# Mutating an antibody Fv against D-alanyl-D-alanine carboxypeptidase

The target is D-alanyl-D-alanine carboxypeptidase from Enterobacterales, possibly a single domain of it: MNPLKAGKEFASEPVWFGDNDRASLGVDKDLYLTIPRGRMKDLKASYVLNTTELHAPLQKNQVVGTINFQLDGKTIDQRPLVVLQEIPEGNFFGKIIDYIKLMFHHWFG

The starting Fv, numbered sequentially along each chain: VH: QVQLQQSGPELVKPGASVKMSCKASGYAFNKYQLGWVKQRTGQGLEWIGEITIGLDDAYYNEKFKDKATLTADKSSNTAYMQLSSLTSEDSAVYFCARINEELYYGMDYWGQGTTVTVSS VL: DIELTQSPASLSASVGETVTITCRASGNIDDYLAWYQQKQGKSPQLLVYKASNLADGVPSRFSGSGSGTQYSLKINSLQPEDFGSYYCQHGDYDSTITFGGGTKLEIK

Co-folded model of the target and the binder:
């Protein structure tokens, strides 16, 4: 069972201080899961980030969280969630704008 | 190296039960499914079922679900198949085989087979 | 359940000939097809997985092909050690594992 292909976007998250404001997240190797036959429909996938926010620079294949796979509420596998394409630091002007936006985000939630 | 070592031949009477074993070595036993195949003399291969070792979950071919019981002991890396209410139709060689999802459910390693002979 | 119809059921050929064995599925199987060789009195051995990929150690004279519902195993330049039975097999995350009826290859 291959629920995730390497390089395919599993999730997208905001990035601060980069030349791009969103990161594509996924896995860096094709993922195969061993589950009982006919149970694919019961499989649930979720993820958590290691941090509350992603800040540039981000390297390709940098681990930023964990993907969890569950069957009947029980975790059956966990894999690293990685950045699929690098996001370099943005320019000086863009970083100042992001800093202002991030300050408002922290204040207002 | 991956090995599947099966228990020795069985000579049994009709109506009895038999339990055979398949001991795995050389790989992460709990990460794979293990399948069971029947072959009567001069006949083709029949799929009996498989056990998902890590989840202790057996799936059966409908033809065999009242005949075969698949179990495993994770601590000894050994899978078992019990056949019940034996008849002459159950005389066959029985193989265990590792199912590999990365090989698109090909079975890359096979045991040597256990011969069951049901005689009156 | 997917049914696999394998043909021919038996085949005689000479050393050096090229033979083709076919396997037809009752529905689309998306290349989830394996081929096995079984020599008399031995366990089956994986030859091909995912329709066309050779398993480790399999001679290059073996090749698999096909897609959808039609698949083939080709053996170029038959050798004496190729005598035996051949089986196709399907299974995926949802479909139960099934085998074709087999092809017995006899070397003249």
């Amino acid at each position: 069972m291959n629920p995730l292909k390497a390089g395919k976007e599993f999730a997208s998250e905001p990035v601060w201080f980069g030349d791009n404001d969103r990161a594509s997240l996924g896995v860096d190797k094709d993922l195969y899961l061993t589950i009982p036959r006919g149970r694919m429909k019961d499989l649930k996938a979720s993820y958590v980030l290691n941090t509350t926010e992603l800040h540039a620079p981000l390297q390709k294949n940098q681990v930023v969280g964990t993907i969890n796979f569950q069957l009947d509420g029980k975790t059956i596998d966990q894999r690293p969630l990685v950045v699929l394409q690098e996001i370099p630091e943005g320019n000086f002007f863009g970083k100042i704008i992001d800093y202002i936006k991030l300050m408002f985000h922290h204040w207002f939630g | 190296q991956v090995q599947l070592q099966q228990s020795g031949p069985e000579l049994v009477k009709p109506g009895a039960s038999v339990k055979m074993s398949c001991k795995a070595s050389g790989y992460a036993f709990n990460k794979y499914q293990l399948g069971w195949v029947k072959q009567r003399t001069g006949q083709g291969l029949e799929w009996i079922g498989e056990i998902t070792i890590g989840l202790d979950d057996a799936y059966y071919n409908e033809k065999f679900k009242d005949k075969a019981t698949l179990t495993a002991d994770k601590s000894s890396n050994t899978a078992y198949m019990q056949l019940s209410s034996l008849t002459s139709e159950d005389s066959a060689v029985y193989f265990c085989a590792r199912i590999n999802e990365e090989l698109y459910y090909g079975m890359d390693y096979w045991g040597q087979g256990t011969t069951v002979t049901v005689s009156s | 359940d997917i049914e696999l119809t394998q043909s021919p059921a038996s085949l005689s050929a000479s050393v050096g000939e090229t033979v083709t064995i076919t396997c037809r599925a009752s529905g689309n199987i998306d290349d989830y097809l394996a081929w096995y060789q079984q020599k008399q009195g031995k366990s089956p051995q994986l030859l091909v997985y995912k329709a066309s990929n050779l398993a480790d150690g399999v001679p290059s004279r073996f090749s698999g092909s096909g897609s959808g519902t039609q698949y083939s195993l080709k053996i170029n330049s038959l050798q004496p050690e190729d005598f035996g039975s051949y089986y196709c097999q399907h299974g995926d995350y949802d479909s139960t594992i099934t085998f074709g009826g087999g092809t017995k290859l006899e070397i003249k």

All structures and binding changes here are computational predictions, not experimental observations.

## Trial 1: VH Q33N and VL I97W

VH Q33, in CDR-H1, rests against target T34 and hydrogen-bonds to the backbone of target I35. VL I97, in CDR-L3, contacts target R37. The double mutant scores far below the starting design, which remains the running best.

It has no reliable predicted binding mode. Asparagine may be too short for the hydrogen bond, or tryptophan too bulky beside the arginine.

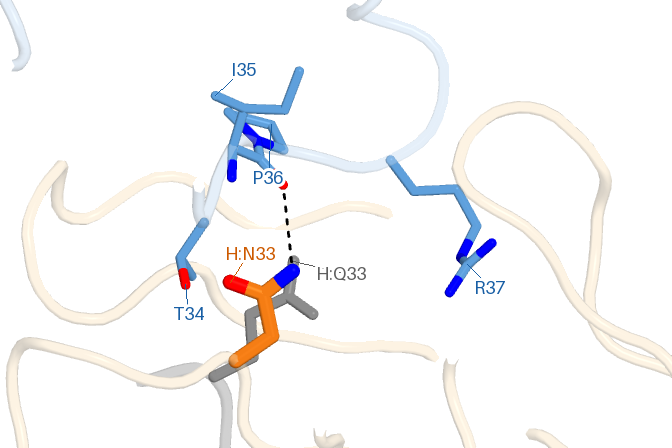
VH Q33N beside target T34 to R37, with the old side chain in gray, the new one in orange and target residues in blue. The close-ups each come from a single predicted structure, whose polar contacts are dashed; the text goes by what most predictions agree on, which may be fewer bonds.

## Trial 2: VL Y93Q and I97Y

VL Y93 lies against target M1 and M40 and shares a backbone hydrogen bond with target G38, while VL I97 touches target R37. This pair greatly underperforms in silico and is dropped.

The Fv cannot be placed with confidence. Glutamine gives up a ring that suits greasy methionines, and a second aromatic substitution at VL 97 suggests crowding, though neither effect is isolated.

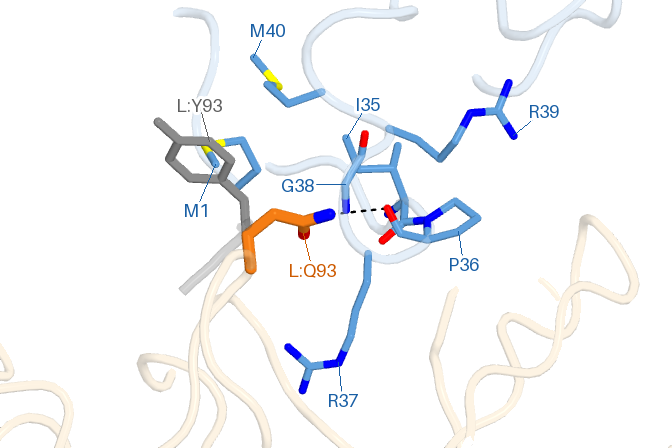
VL Y93Q with target M1 and I35 to M40.

## Trial 3: VH K31L and T52W

VH K31 hydrogen-bonds through its backbone to target T34, and VH T52, in CDR-H2, sits against target P36. The variant comes out far behind in the prediction, so the start stays.

No dependable pose emerges. Leucine could still make a backbone bond, so my suspicion falls on tryptophan, which is much larger than threonine.

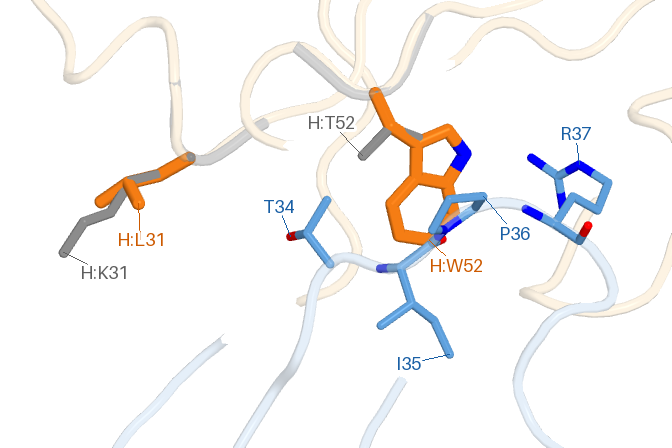
VH T52W and K31L, laid onto the earlier design's pose, with target T34 to R37.

## Trial 4: VH Y32L and E101D

VH Y32 only grazes target T34, whereas VH E101, in CDR-H3, presses against it. The result is about level with the running best, and neither mutation is kept.

VH L32 remains peripheral. VH D101 hydrogen-bonds to target T34 and the backbone of target M1, but these bonds may only repay the cost of stripping water from a carboxylate.

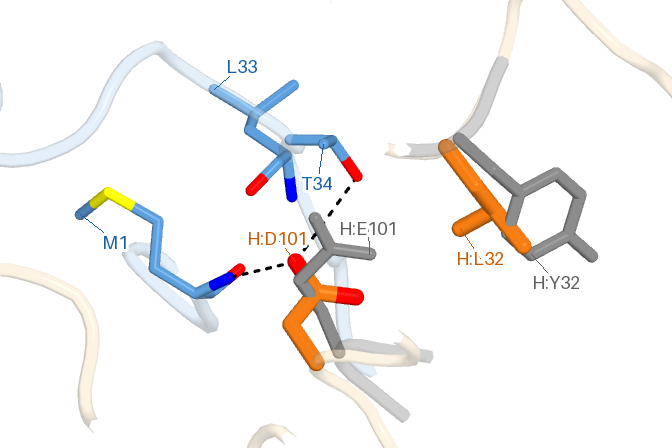
VH E101D and Y32L near target M1, L33 and T34.

## Trial 5: VH T52L

The threonine against target P36 now changes alone. The mutation is predicted to destabilize the complex severely and is discarded.

The binding mode is again uncertain. Leucine should suit proline chemically, so the likely problem is size or the missing hydroxyl, and either would also fit the earlier tryptophan variant.

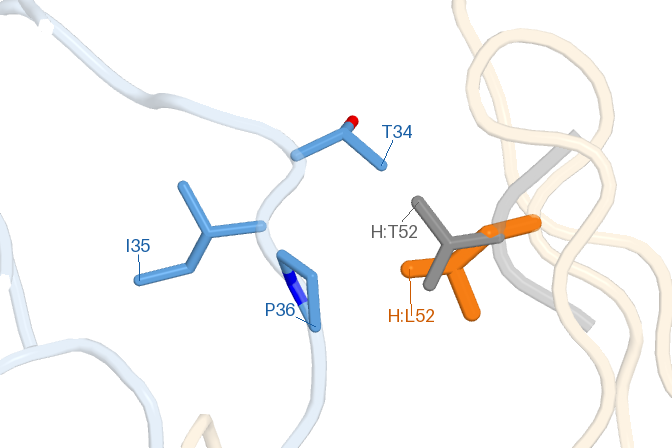
VH T52L with target T34, I35 and P36.

## Trial 6: VH E101V

The glutamate lying against target T34 becomes a small hydrophobic residue. This design scores above the start and becomes the running best.

VH V101 contacts target Y32 as well as T34. An aromatic ring and a threonine methyl offer no countercharge, which probably explains why valine suits this spot better than glutamate or aspartate.

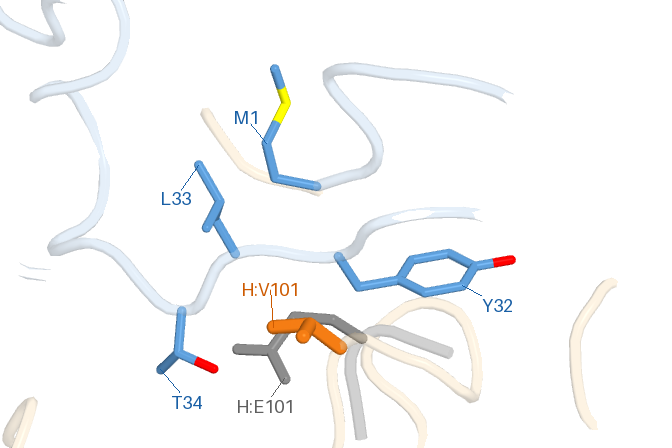
VH E101V with target M1, Y32, L33 and T34.

## Trial 7: VH E50I and Y59K

Both CDR-H2 residues meet target R37, VH E50 through a salt bridge and VH Y59 through packing. The pair falls far behind in the prediction and is not carried forward.

There is no trustworthy pose to inspect. Removing the arginine's acidic partner while adding a positive charge nearby is plausibly unfavorable on both counts.

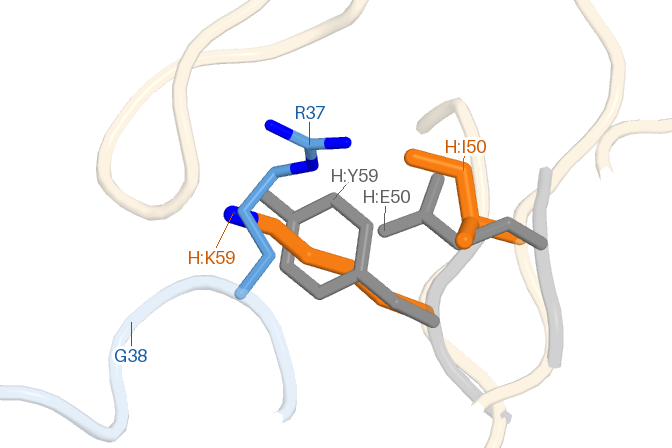
VH E50I and Y59K, laid onto the earlier design's pose, with target R37 and G38.

## Trial 8: VH L55F

VH L55, in CDR-H2, touches target P36 and I76. Phenylalanine is predicted to stabilize the complex and joins VH V101 in the running best.

The ring keeps those contacts and reaches target I35 and L71, while VH T52 also picks up I35. These loop and strand residues form a hydrophobic patch that the broader side chain seems to cover more fully.

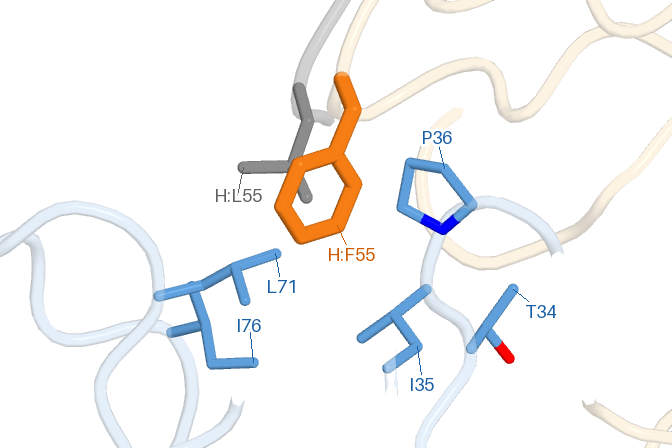
VH L55F with target T34, I35, P36, L71 and I76.

## Trial 9: VH Y105D and VL Y93W

In the running best, VH Y105 of CDR-H3 just brushes target R37. VL Y93 contacts target M1 and M40, and its backbone bonds to target G38. The double mutant outperforms in silico, and both mutations are carried forward.

VH D105 forms a salt bridge with target R37. VL W93 lies against target M1 and N2, and its backbone now bonds to R37, while VL D92 loses its own bond there. VH Y104 gains a hydrogen bond to target Y32. Charge pairing and a larger ring could each help, and this trial cannot divide the credit.

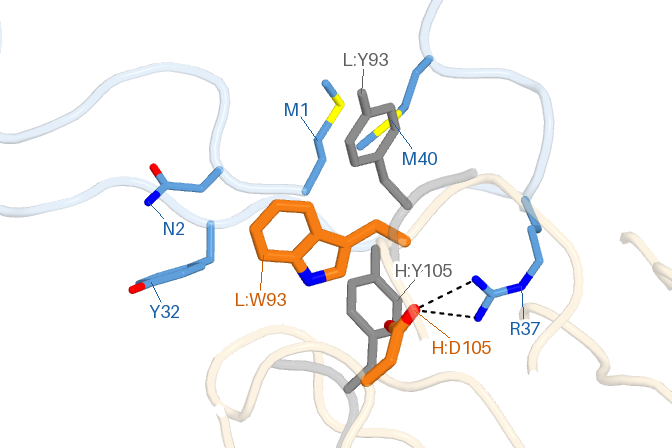
VL Y93W and VH Y105D with target M1, N2, Y32, R37 and M40.

## Trial 10: VH E102L

VH E102, in CDR-H3, leans on target Y32. Leucine scores far below the running best and is set aside.

VH L102 still touches that tyrosine, so the contacts do not explain the drop. Glutamate may matter for overall charge or loop shape.

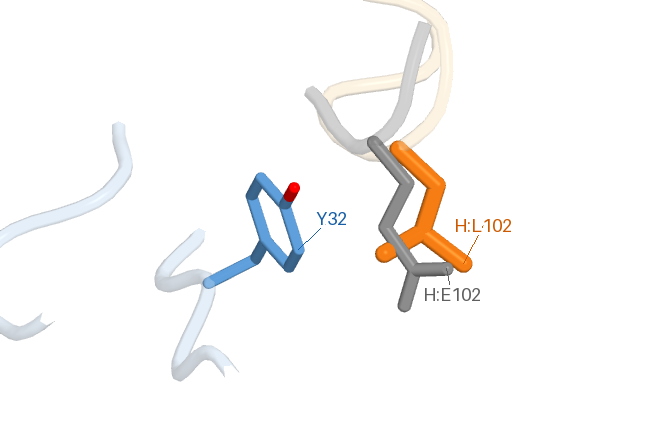
VH E102L beside target Y32.

## Trial 11: VH Y32W and Y59F

VH Y32 makes marginal contact with target T34, and VH Y59 flanks target R37. The prediction is essentially unchanged, and the running best stands.

Both new rings behave like the old ones, suggesting that the hydroxyl of VH Y59 is dispensable. Elsewhere, VH K31 and V101 lose contact with target T34, and VH Y104 stops packing against target Y32, at no evident net cost.

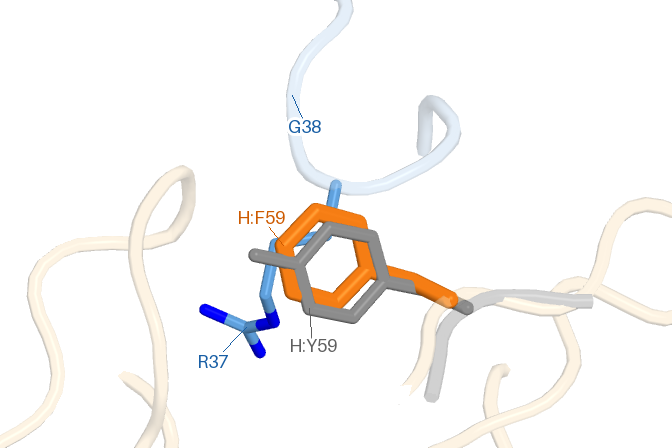
VH Y59F near target R37 and G38.

## Trial 12: VH F55I

VH F55 spans target I35, P36, L71 and I76. Isoleucine underperforms in silico by a wide margin, so phenylalanine stays.

VH I55 reaches only target P36. Other contacts shift too, including a new salt bridge from VH D57 to target R39, without making up the difference. Hydrophobicity alone seems insufficient here: the side chain must extend across the patch.

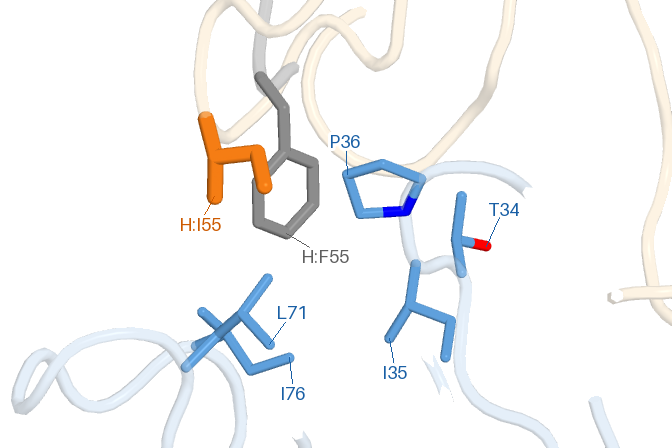
VH F55I with target T34, I35, P36, L71 and I76.

## Trial 13: VH Y59R and VL I97P

VH Y59 and VL I97 both sit against target R37. The variant comes out behind in the prediction and is not kept.

VL P97 preserves its contact. VH R59 hydrogen-bonds to the backbone of target R37 but brings a positive charge close to target R39, and the VH D105 salt bridge disappears. Repulsion is a reasonable guess, although proline could also distort CDR-L3.

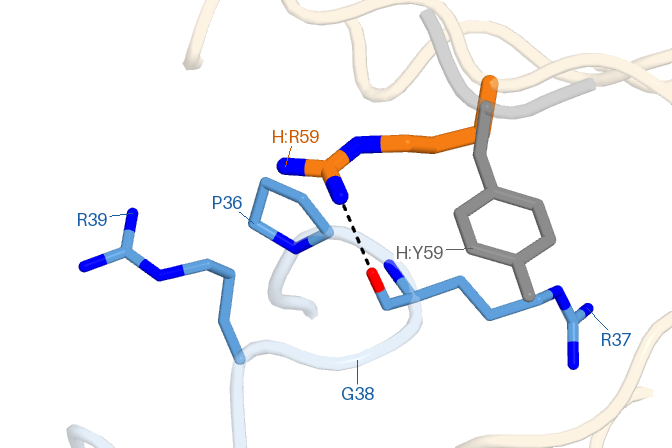
VH Y59R with target P36 to R39.

## Trial 14: VH E102D and D105S

VH E102 contacts target Y32, and VH D105 pairs with target R37. Together the mutations are predicted to destabilize the complex strongly, leaving the running best in place.

VH D102 still meets the tyrosine, but VH S105 hardly reaches the arginine. The lost salt bridge is the visible suspect, yet VH 102 has already been sensitive to substitution and may share the blame.

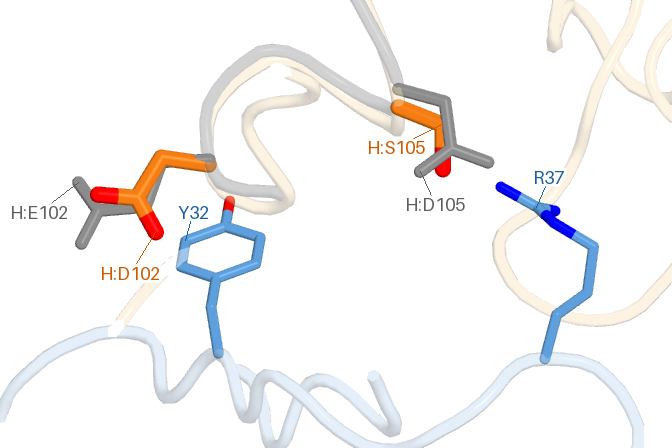
VH E102D and D105S with target Y32 and R37.

## Trial 15: VH E50W

VH E50 both nestles against target R37 and forms a salt bridge with it. Tryptophan scores far below the running best and is rejected.

VH W50 still touches the arginine but cannot balance its charge. VH D105 also loses its salt bridge, and VH Y104 lets go of target Y32. New hydrogen bonds to R37 from VH Y59 and VL D94 appear to be poor substitutes for the acids.

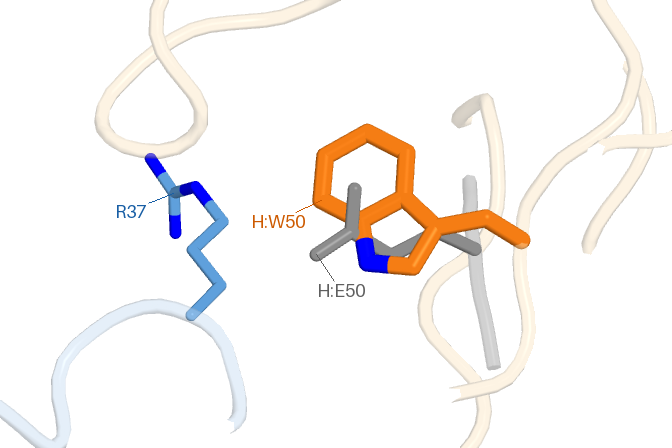
VH E50W beside target R37.

## The final design and what the target wants

The overall best comes from trial 9 and carries VH L55F, E101V and Y105D with VL Y93W: VH: QVQLQQSGPELVKPGASVKMSCKASGYAFNKYQLGWVKQRTGQGLEWIGEITIGFDDAYYNEKFKDKATLTADKSSNTAYMQLSSLTSEDSAVYFCARINVELYDGMDYWGQGTTVTVSS VL: DIELTQSPASLSASVGETVTITCRASGNIDDYLAWYQQKQGKSPQLLVYKASNLADGVPSRFSGSGSGTQYSLKINSLQPEDFGSYYCQHGDWDSTITFGGGTKLEIK

It scores far above the start, with moderate confidence in the predicted interface.

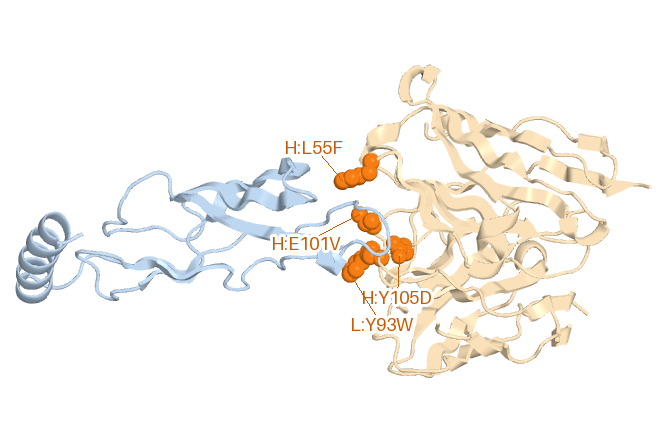
The final complex, with the target in pale blue, the binder in pale orange and side chains that differ from the start as orange spheres.

The predictions favor building around target R37, with acids at VH 50 and 105 to pair with its charge, an aromatic ring at VH 59 and a compact aliphatic residue at VL 97. VL W93 covers target M1 and N2, while VL 93 to 95 hydrogen-bond along target R37 to M40. The support for VH 59 and 105 and for VL 93 and 97 comes only from paired mutations.

Along the rest of the loop, they favor phenylalanine at VH 55 over the patch of target I35, P36, L71 and I76, and valine at VH 101 against target T34. Keep the small VH T52 beside target P36, VH E102 and Y104 at target Y32, and probably VH Q33 for its bond to the target backbone. VH 32 appears tolerant.

The changes to avoid, going by these predictions, are removing the acids around target R37, enlarging VH 52, putting isoleucine at VH 55 and putting leucine at VH 102. Positive charge at VH 59 and aromatics at VL 97 also look risky, though neither was tried alone.